# Recognition of a DUF1905 domain by a nanobody

A surface that mixes exposed nonpolar groups with charged side chains poses a double problem. A binder must fit the nonpolar part closely enough to displace water, while giving nearby charges either a partner or continued access to solvent. The site studied here, on a DUF1905 domain-containing protein from an unclassified Modestobacter, was of this kind, with methionine, phenylalanine and proline flanked by arginine, lysine and aspartate. All structures and binding outcomes below are predictions, with no experimental measurement behind them.

Target sequence: MTTTSQPVDAAFSCVIAKDGAFPTYLELPGSAEVLGTRRAVRVAGTLDGHPFAATLMPSGRGPHWLPLKKALCAQIGKSEAGAPVQVHLAERAG

Starting nanobody (VHH): DVQLQASGGGSVQAGGSLRLSCVASQNIDIDDAMGWYRQVPGSQRERVALIFLDDLFYAGSVEGRFTISRDNAKNSIYLQMNNLKPEDSAVYYCRADGEGAYWGQGTQVTVSS

Backbone model:
């Protein structure tokens, strides 16, 4: 039995955040309402138009975080706290 | 009705080691975000270590000395604390972030000079 991705069409205007010694991330305001859950969710879409897929991390407060690993930062050409990133989610698991 | 149970604190001299454990109830999906925080009286709790999927994150003050790990079979996370320093003295808490946010009971770590 194959689990199909569900379509999502959600956009978020984010800025790169850094929390002390932890790696950079994007906070997706309103994502829990859009996705219908605060739990981890596998998603696919674009960051500044570049394709990506990742599992969004729960924050415990509703908005999800997208950890920006080195490869993803390189793909979008941004890594500095405060830099703007446009997120579009096209699909989600489940 | 305890959702997260932390244990393993104690007193140790500087340079010593301790291993903290946090057991999550069946209602908590340990594959969500799990972590360790610490607090000294009069301060906010600070993040020490976080585990999410295959990713491990550490505060700079503990990187190289502390290791977070997960045992899914026991629904537990651990914090191995090596080369302890007096500034590591605090109440340590585990936390789970999923559908909601849950804190464990604190466990005291005291490091003597």
């Amino acid at each position: 039995m194959t689990t199909t991705s569900q379509p999502v069409d959600a956009a978020f205007s984010c800025v790169i955040a850094k929390d002390g010694a932890f790696p950079t991330y994007l906070e997706l305001p309103g994502s829990a309402e859009v996705l219908g859950t605060r739990r981890a969710v596998r998603v696919a879409g674009t960051l500044d138009g570049h394709p990506f897929a990742a599992t969004l991390m729960p924050s415990g407060r509703g908005p999800h975080w997208l950890p920006l690993k080195k490869a993803l930062c390189a793909q979008i050409g941004k890594s500095e706290a405060g830099a703007p990133v446009q997120v579009h989610l096209a699909e989600r698991a489940g | 009705d305890v959702q997260l149970q932390a244990s393993g604190g104690g007193s140790v001299q500087a340079g010593g080691s301790l291993r903290l454990s946090c057991v999550a109830s069946q209602n908590i999906d340990i594959d969500d975000a799990m972590g360790w925080y610490r607090q000294v009286p009069g301060s906010q709790r600070e993040r020490v270590a976080l585990i999410f999927l295959d990713d491990l994150f550490y505060a700079g003050s503990v990187e190289g000395r502390f290791t977070i790990s997960r045992d899914n079979a026991k629904n537990s996370i651990y914090l191995q604390m090596n080369n302890l320093k007096p500034e590591d003295s605090a109440v340590y808490y585990c936390r789970a972030d999923g559908e909601g946010a849950y804190w464990g009971q604190g466990t005291q770590v005291t490091v003597s000079s």

Residues are numbered sequentially along each chain, without an antibody numbering scheme. Target residues are always identified as such, and all others belong to the binder.

In the starting model, F52 of CDR2 lay across target A40 and the target stretch from T55 to P58. A33 and L50 also met target M57, while F57 rested on target F22 and P23. Salt bridges joined D29 and D32 to target R39, D55 to target K69, and framework R47 to target D19. Each variant was made from the best design so far and compared with it.

1. Variant A33I behaved in the model as a compromised binder. The CDR1 alanine had touched target M57, and isoleucine reached target P58 as well. However, F52 lost contact with target L56, and E99 lost its hydrogen bond to target T37. The branched side chain may have been accommodated at the expense of other contacts.

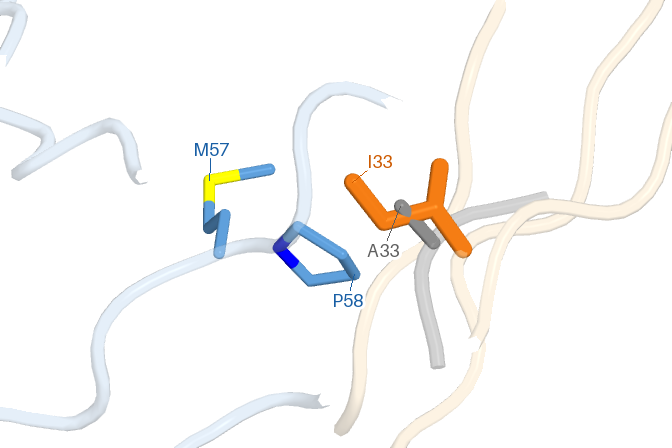
A33I beside target M57 and P58, with the old side chain gray, the new one orange and target residues blue. Only one of the repeated predictions is pictured each time, with dashes for its possible hydrogen bonds; only those that persist from model to model count as bonds in the text.

2. A33P/G98T had no appreciable effect on predicted binding. Proline also extended the reach of position 33 from target M57 to P58, while position 98 in CDR3 still only skirted the target. The compact ring may have fitted more easily than isoleucine, although the second swap clouded that comparison. The starting design was retained.

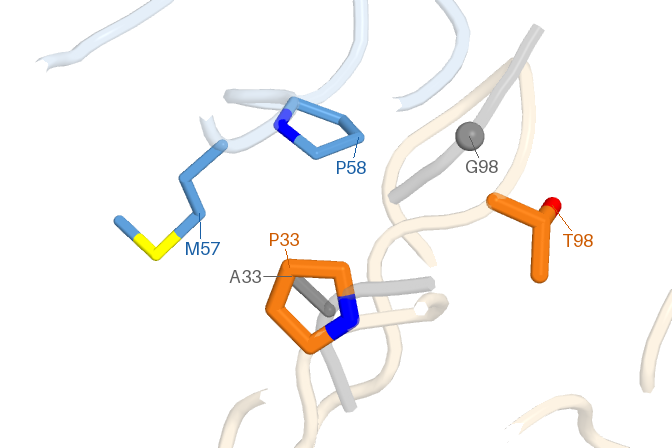
A33P/G98T with target M57 and P58.

3. Adding D32I to the binder was expected to make binding no different. This CDR1 swap removed a salt bridge to target R39 and contact with target P58, and isoleucine found no lasting partner. The neighboring D31 paired with target R39 instead, suggesting that the acidic residues of this loop could substitute for one another.

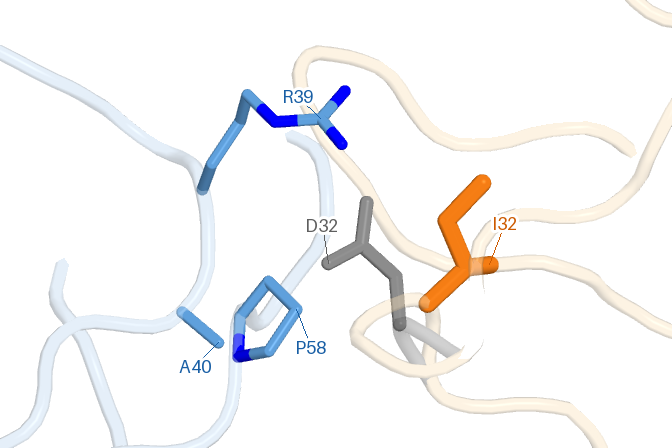
D32I with target R39, A40 and P58.

4. Variant F52Y/F57S was modelled as a severely compromised binder. No reliable bound arrangement emerged, so the new contacts could not be read. One swap added a hydroxyl to the ring covering target M57, and the other removed the ring beside target F22. Either could have disrupted nonpolar packing in CDR2.

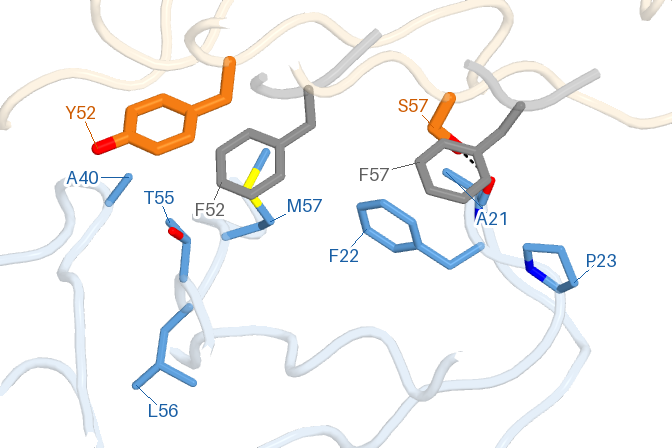
F52Y/F57S with target residues including F22, P23, T55 and M57.

5. R95N greatly weakened predicted binding. The arginine, at the base of CDR3, had only brushed target S59 and G60, yet the asparagine variant could not be placed on the target with confidence. Such marginal contacts did not explain the loss, and a role in supporting the loop was one possibility.

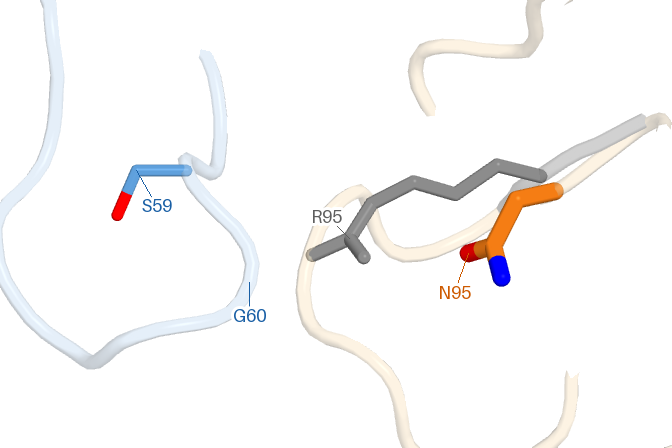
R95N near target S59 and G60, with the variant laid onto the earlier design's pose.

6. Adding G100D was expected to make binding tighter. The CDR3 glycine had no persistent contact, and aspartate only approached target G60 and R61. Next door, E99 gained a salt bridge and a backbone hydrogen bond to target R38, although D32 lost its bridge to target R39. Extra negative charge near the target's arginines, or a less flexible loop, may have helped. This variant became the best design so far.

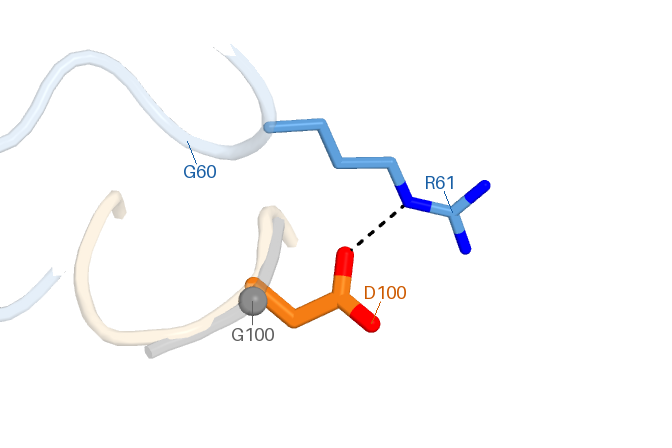
G100D with target G60 and R61.

7. Variant G98T behaved computationally as a binder equivalent to the best design so far. Like glycine, threonine lay at the fringe of target R38, R39, P58 and G60. E99 lost its salt bridge to target R38 while D32 regained one to target R39, perhaps an even exchange. The swap was not kept.

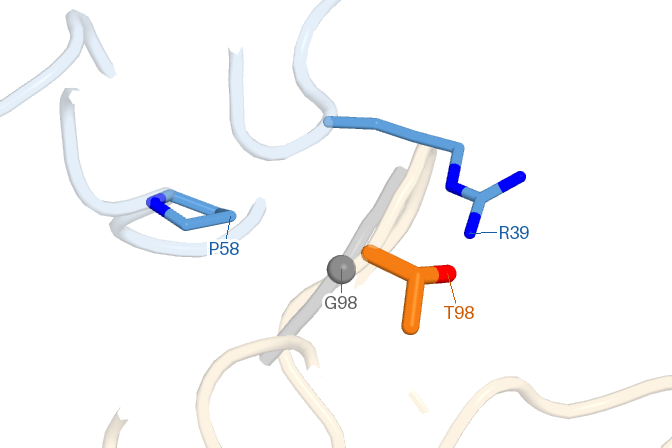
G98T with target R39 and P58.

8. D55E left predicted binding essentially unchanged. The longer CDR2 side chain preserved the salt bridge to target K69 and added some packing against it. A flexible lysine could presumably meet a carboxylate at either distance, and D55 stayed.

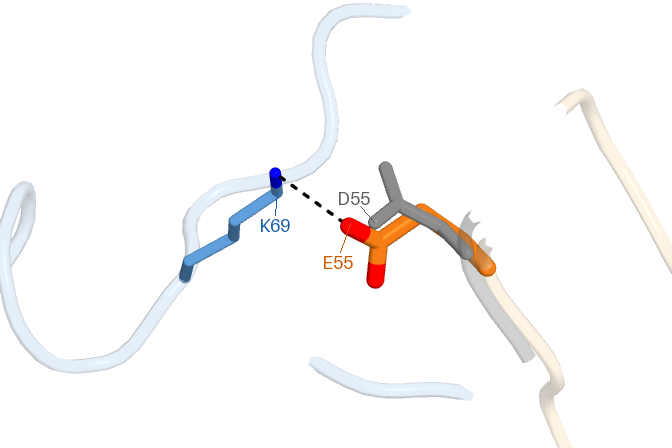
D55E with target K69.

9. Adding F52L/Y58M was expected to make binding weaker. Leucine kept contact with target T55, L56 and M57 and reached target P67, but gave up target A40 and P58. The contact of A33 with target M57 and the bridge from D55 to target K69 also disappeared. Position 58 was peripheral before and after, so the missing ring at 52 was the likelier cause, though it was not tested alone.

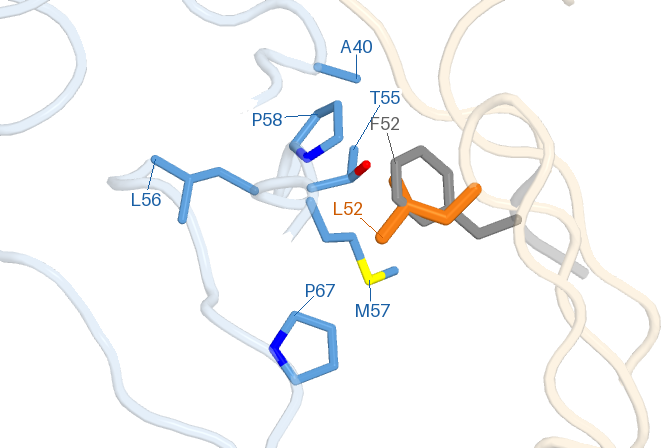
F52L with target A40, T55 to P58, and P67.

10. Variant L50V/F52I behaved in the calculations as a badly compromised binder. Valine held the CDR2 contact with target F22 and added target M57, but isoleucine touched only target T55 and M57. D55 again parted from target K69. Nonpolar character alone seemed insufficient to replace the broad face of phenylalanine, although L50V may have shared the blame.

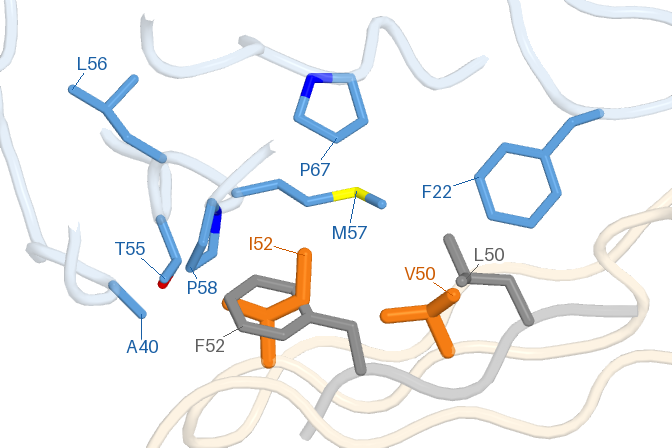
L50V/F52I with target residues including F22, T55, M57 and P58.

11. F57I/G98N weakened predicted binding. Isoleucine met the same target residues as the ring had, F22, P23 and P67, while asparagine remained marginal and drew away from target P58 and G60. Elsewhere, A33 left target M57 and F52 left target A40. The same partners evidently did not guarantee the same fit, but the effects of the two swaps could not be separated.

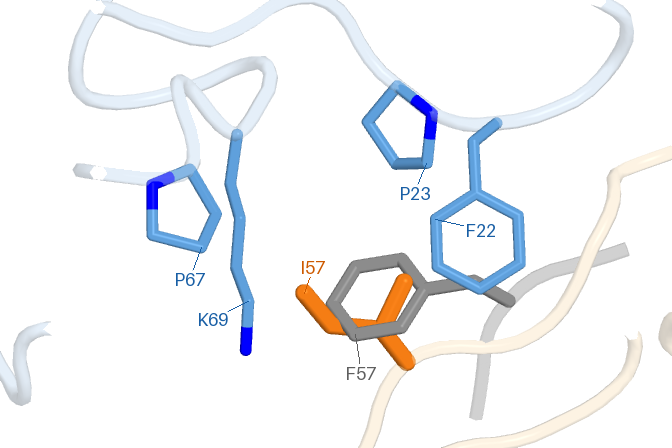
F57I with target F22, P23, P67 and K69.

12. Adding E99D was expected to leave binding much the same. The shorter CDR3 acid lost hydrogen bonds to target T37 and the backbone of target R38. It kept the salt bridge to target R38, its own backbone hydrogen bond to that residue, and packing on target R39. These retained interactions apparently mattered more than reach. E99 remained in place.

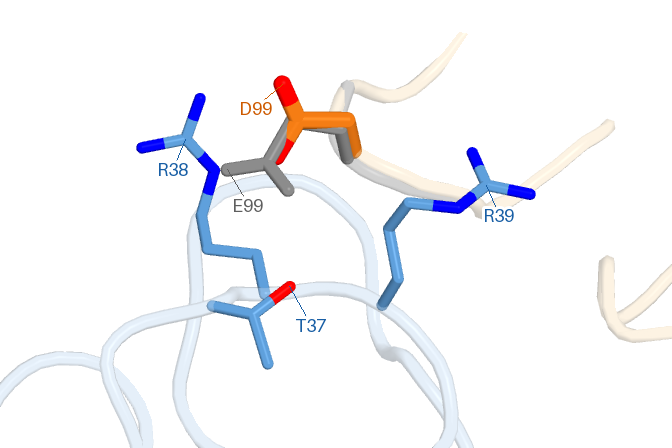
E99D with target T37, R38 and R39.

13. Variant D29E/F52Y was predicted to behave as a much poorer binder. Glutamate in CDR1 packed against target R39, which aspartate had only grazed in the best design so far. Tyrosine retained target A40, T55 and M57 but lost target L56 and P58. Both variants containing F52Y had fared very badly, suggesting that the hydroxyl was hard to accommodate, though neither isolated it.

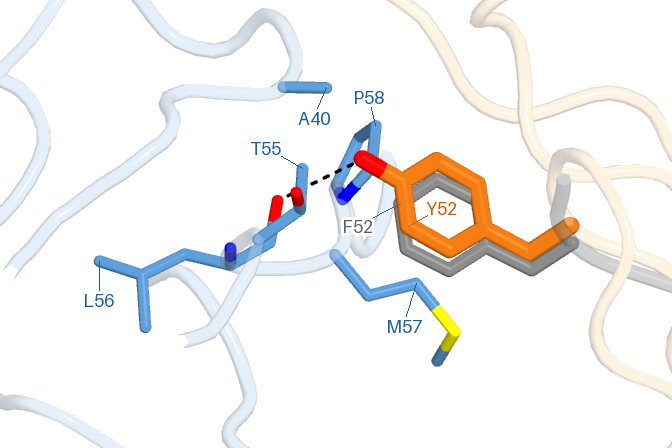
F52Y with target A40 and T55 to P58.

14. A59L improved predicted binding. The CDR2 alanine had touched target F22, whereas leucine lay against target G20 and A21, and framework R47 gained contact with target A21 too. Glycine and alanine leave the backbone exposed, and the larger side chain probably covered this shallow surface better. A59L joined G100D in the best design so far.

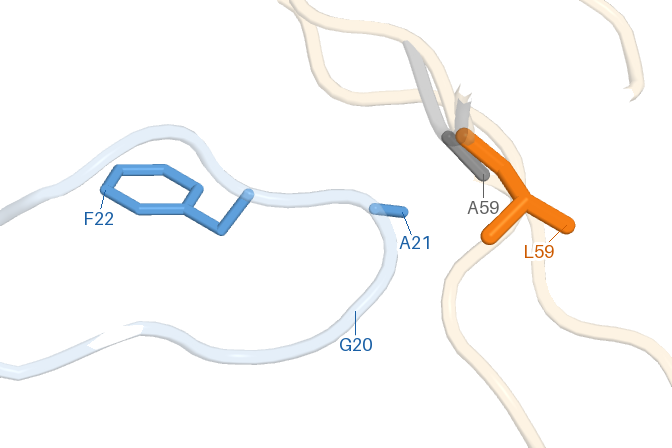
A59L with target G20, A21 and F22.

15. Adding D31E/A33V was expected to loosen binding. Glutamate stayed on target A40 but moved the salt bridge from target R39 to R42. Valine touched target P58 as well as M57, while L50 lost target M57 and R47 lost target A21. The result echoed A33I and was consistent with a cost for branching at 33, although D31E may have contributed.

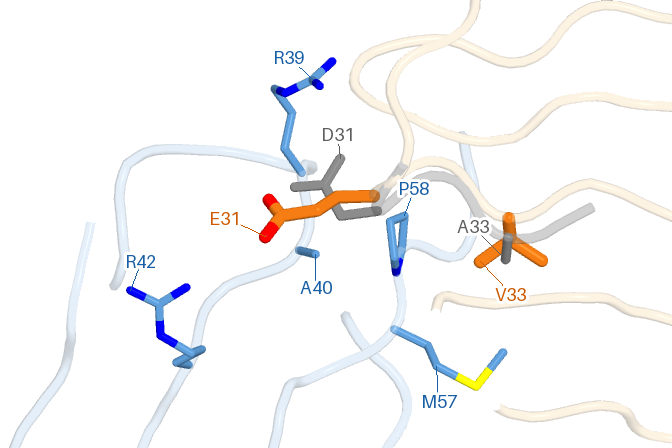
D31E/A33V with target R39, A40, R42, M57 and P58.

16. Variant D31T was modelled as a binder on a par with the best design so far. Threonine gave up the salt bridge to target R39 and made only glancing contact with target A40 and P58. D32 took over the bridge, mirroring the exchange seen with D32I. The swap was not carried forward.

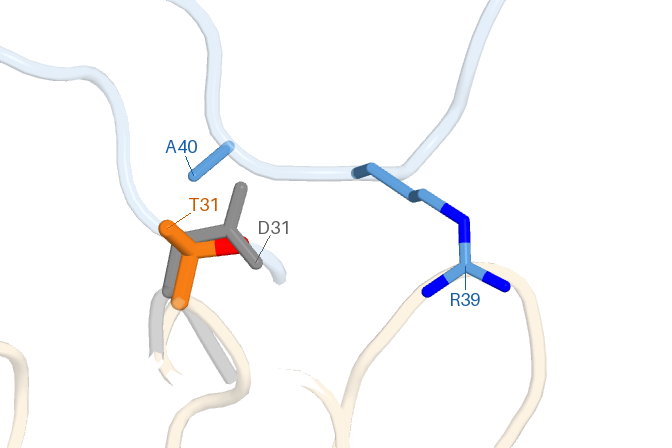
D31T with target R39 and A40.

17. R95L sharply weakened predicted binding. Leucine lost even the faint contact with target S59 and G60, and the binder shifted on the target. D97 lost its hydrogen bond to the backbone of target G60, and E99 lost those to target T37 and the backbone of target R38. With both a polar and a nonpolar replacement faring so poorly, R95 appeared to help organize CDR3.

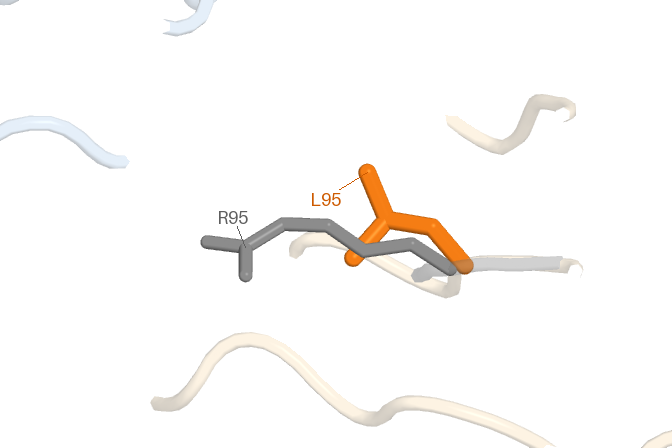
R95L, with the old binder laid onto the new pose and no target residue close enough to be drawn.

18. Adding L50H/D97L was expected to tighten binding. Histidine kept target F22 but released target M57. In CDR3, D97 had contacted target P58, S59 and G60, with a hydrogen bond to the backbone of the last, whereas leucine touched only target S59. D100 gained a salt bridge to target R38. That bridge, or relief from partly burying a carboxylate at 97, may have offset the lost contacts, but neither swap could be credited alone. Both entered the best design so far.

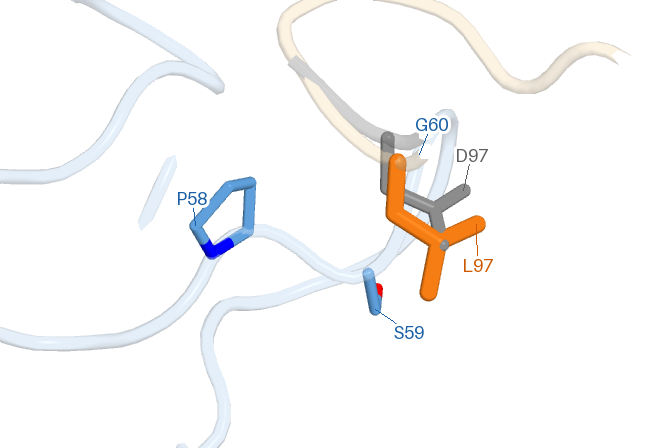
D97L with target P58, S59 and G60.

19. Variant D31T/A33T behaved in the model as a heavily compromised binder. T31 again gave up the bridge to target R39, and this time D32 did not step in. T33 kept target M57 and hydrogen-bonded to the backbone of target P58. Since D31T had been neutral in an earlier background, suspicion fell on another β-branched residue at 33, though the swaps may have acted together. Neither was kept.

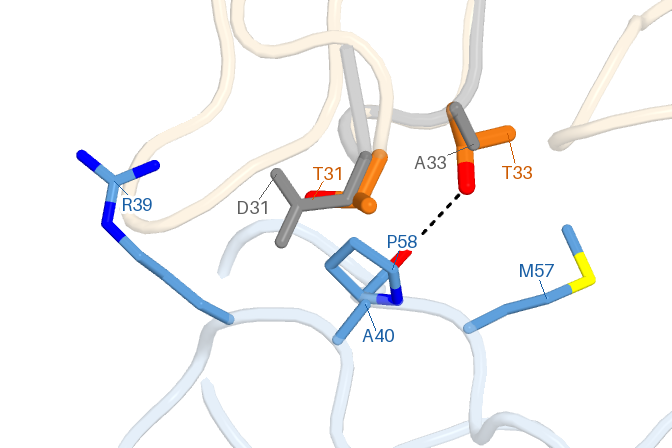
D31T/A33T with target R39, A40, M57 and P58.

The best design overall was variant 18, which carried L50H/A59L/D97L/G100D. It was predicted to bind far better than the starting nanobody, and its interface was modelled with confidence.

Final sequence: DVQLQASGGGSVQAGGSLRLSCVASQNIDIDDAMGWYRQVPGSQRERVAHIFLDDLFYLGSVEGRFTISRDNAKNSIYLQMNNLKPEDSAVYYCRALGEDAYWGQGTQVTVSS

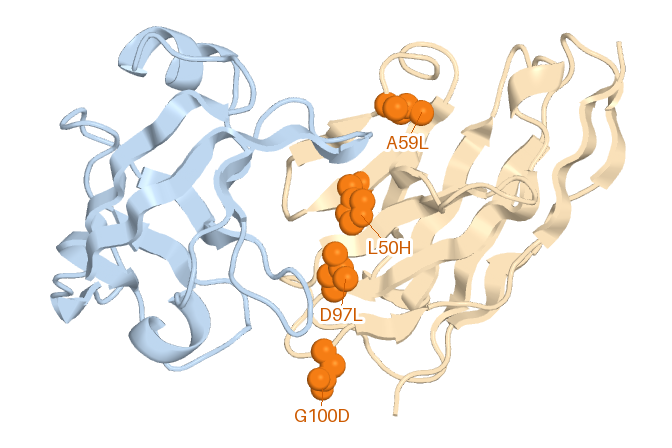
The final complex, with the target pale blue, the binder pale orange and the side chains that differ from the start as orange spheres.

The predictions favored a closely fitted nonpolar center, with phenylalanine at 52 spanning target A40 and T55 to P58, and a small alanine at 33 against target M57. On the neighboring patch they favored phenylalanine at 57 against target F22 and P67, and leucine at 59 over target G20. Histidine at 50 and leucine at 97 were favored as a pair.

Around this center, the predictions favored acids facing the target's basic residues: D29 and D31 at target R39, E99 and D100 near target R38 and R61, and D55 at target K69. R47 supplied the opposite charge for target D19. Acid length mattered little at 55 and 99, and either D31 or D32 could be spared when the other took over.

The swaps to avoid, on these predictions, were replacements of R95, despite its slight contact with the target, and β-branched residues at 33. Variants lacking F52 or F57 also consistently lost ground, though each carried a second swap.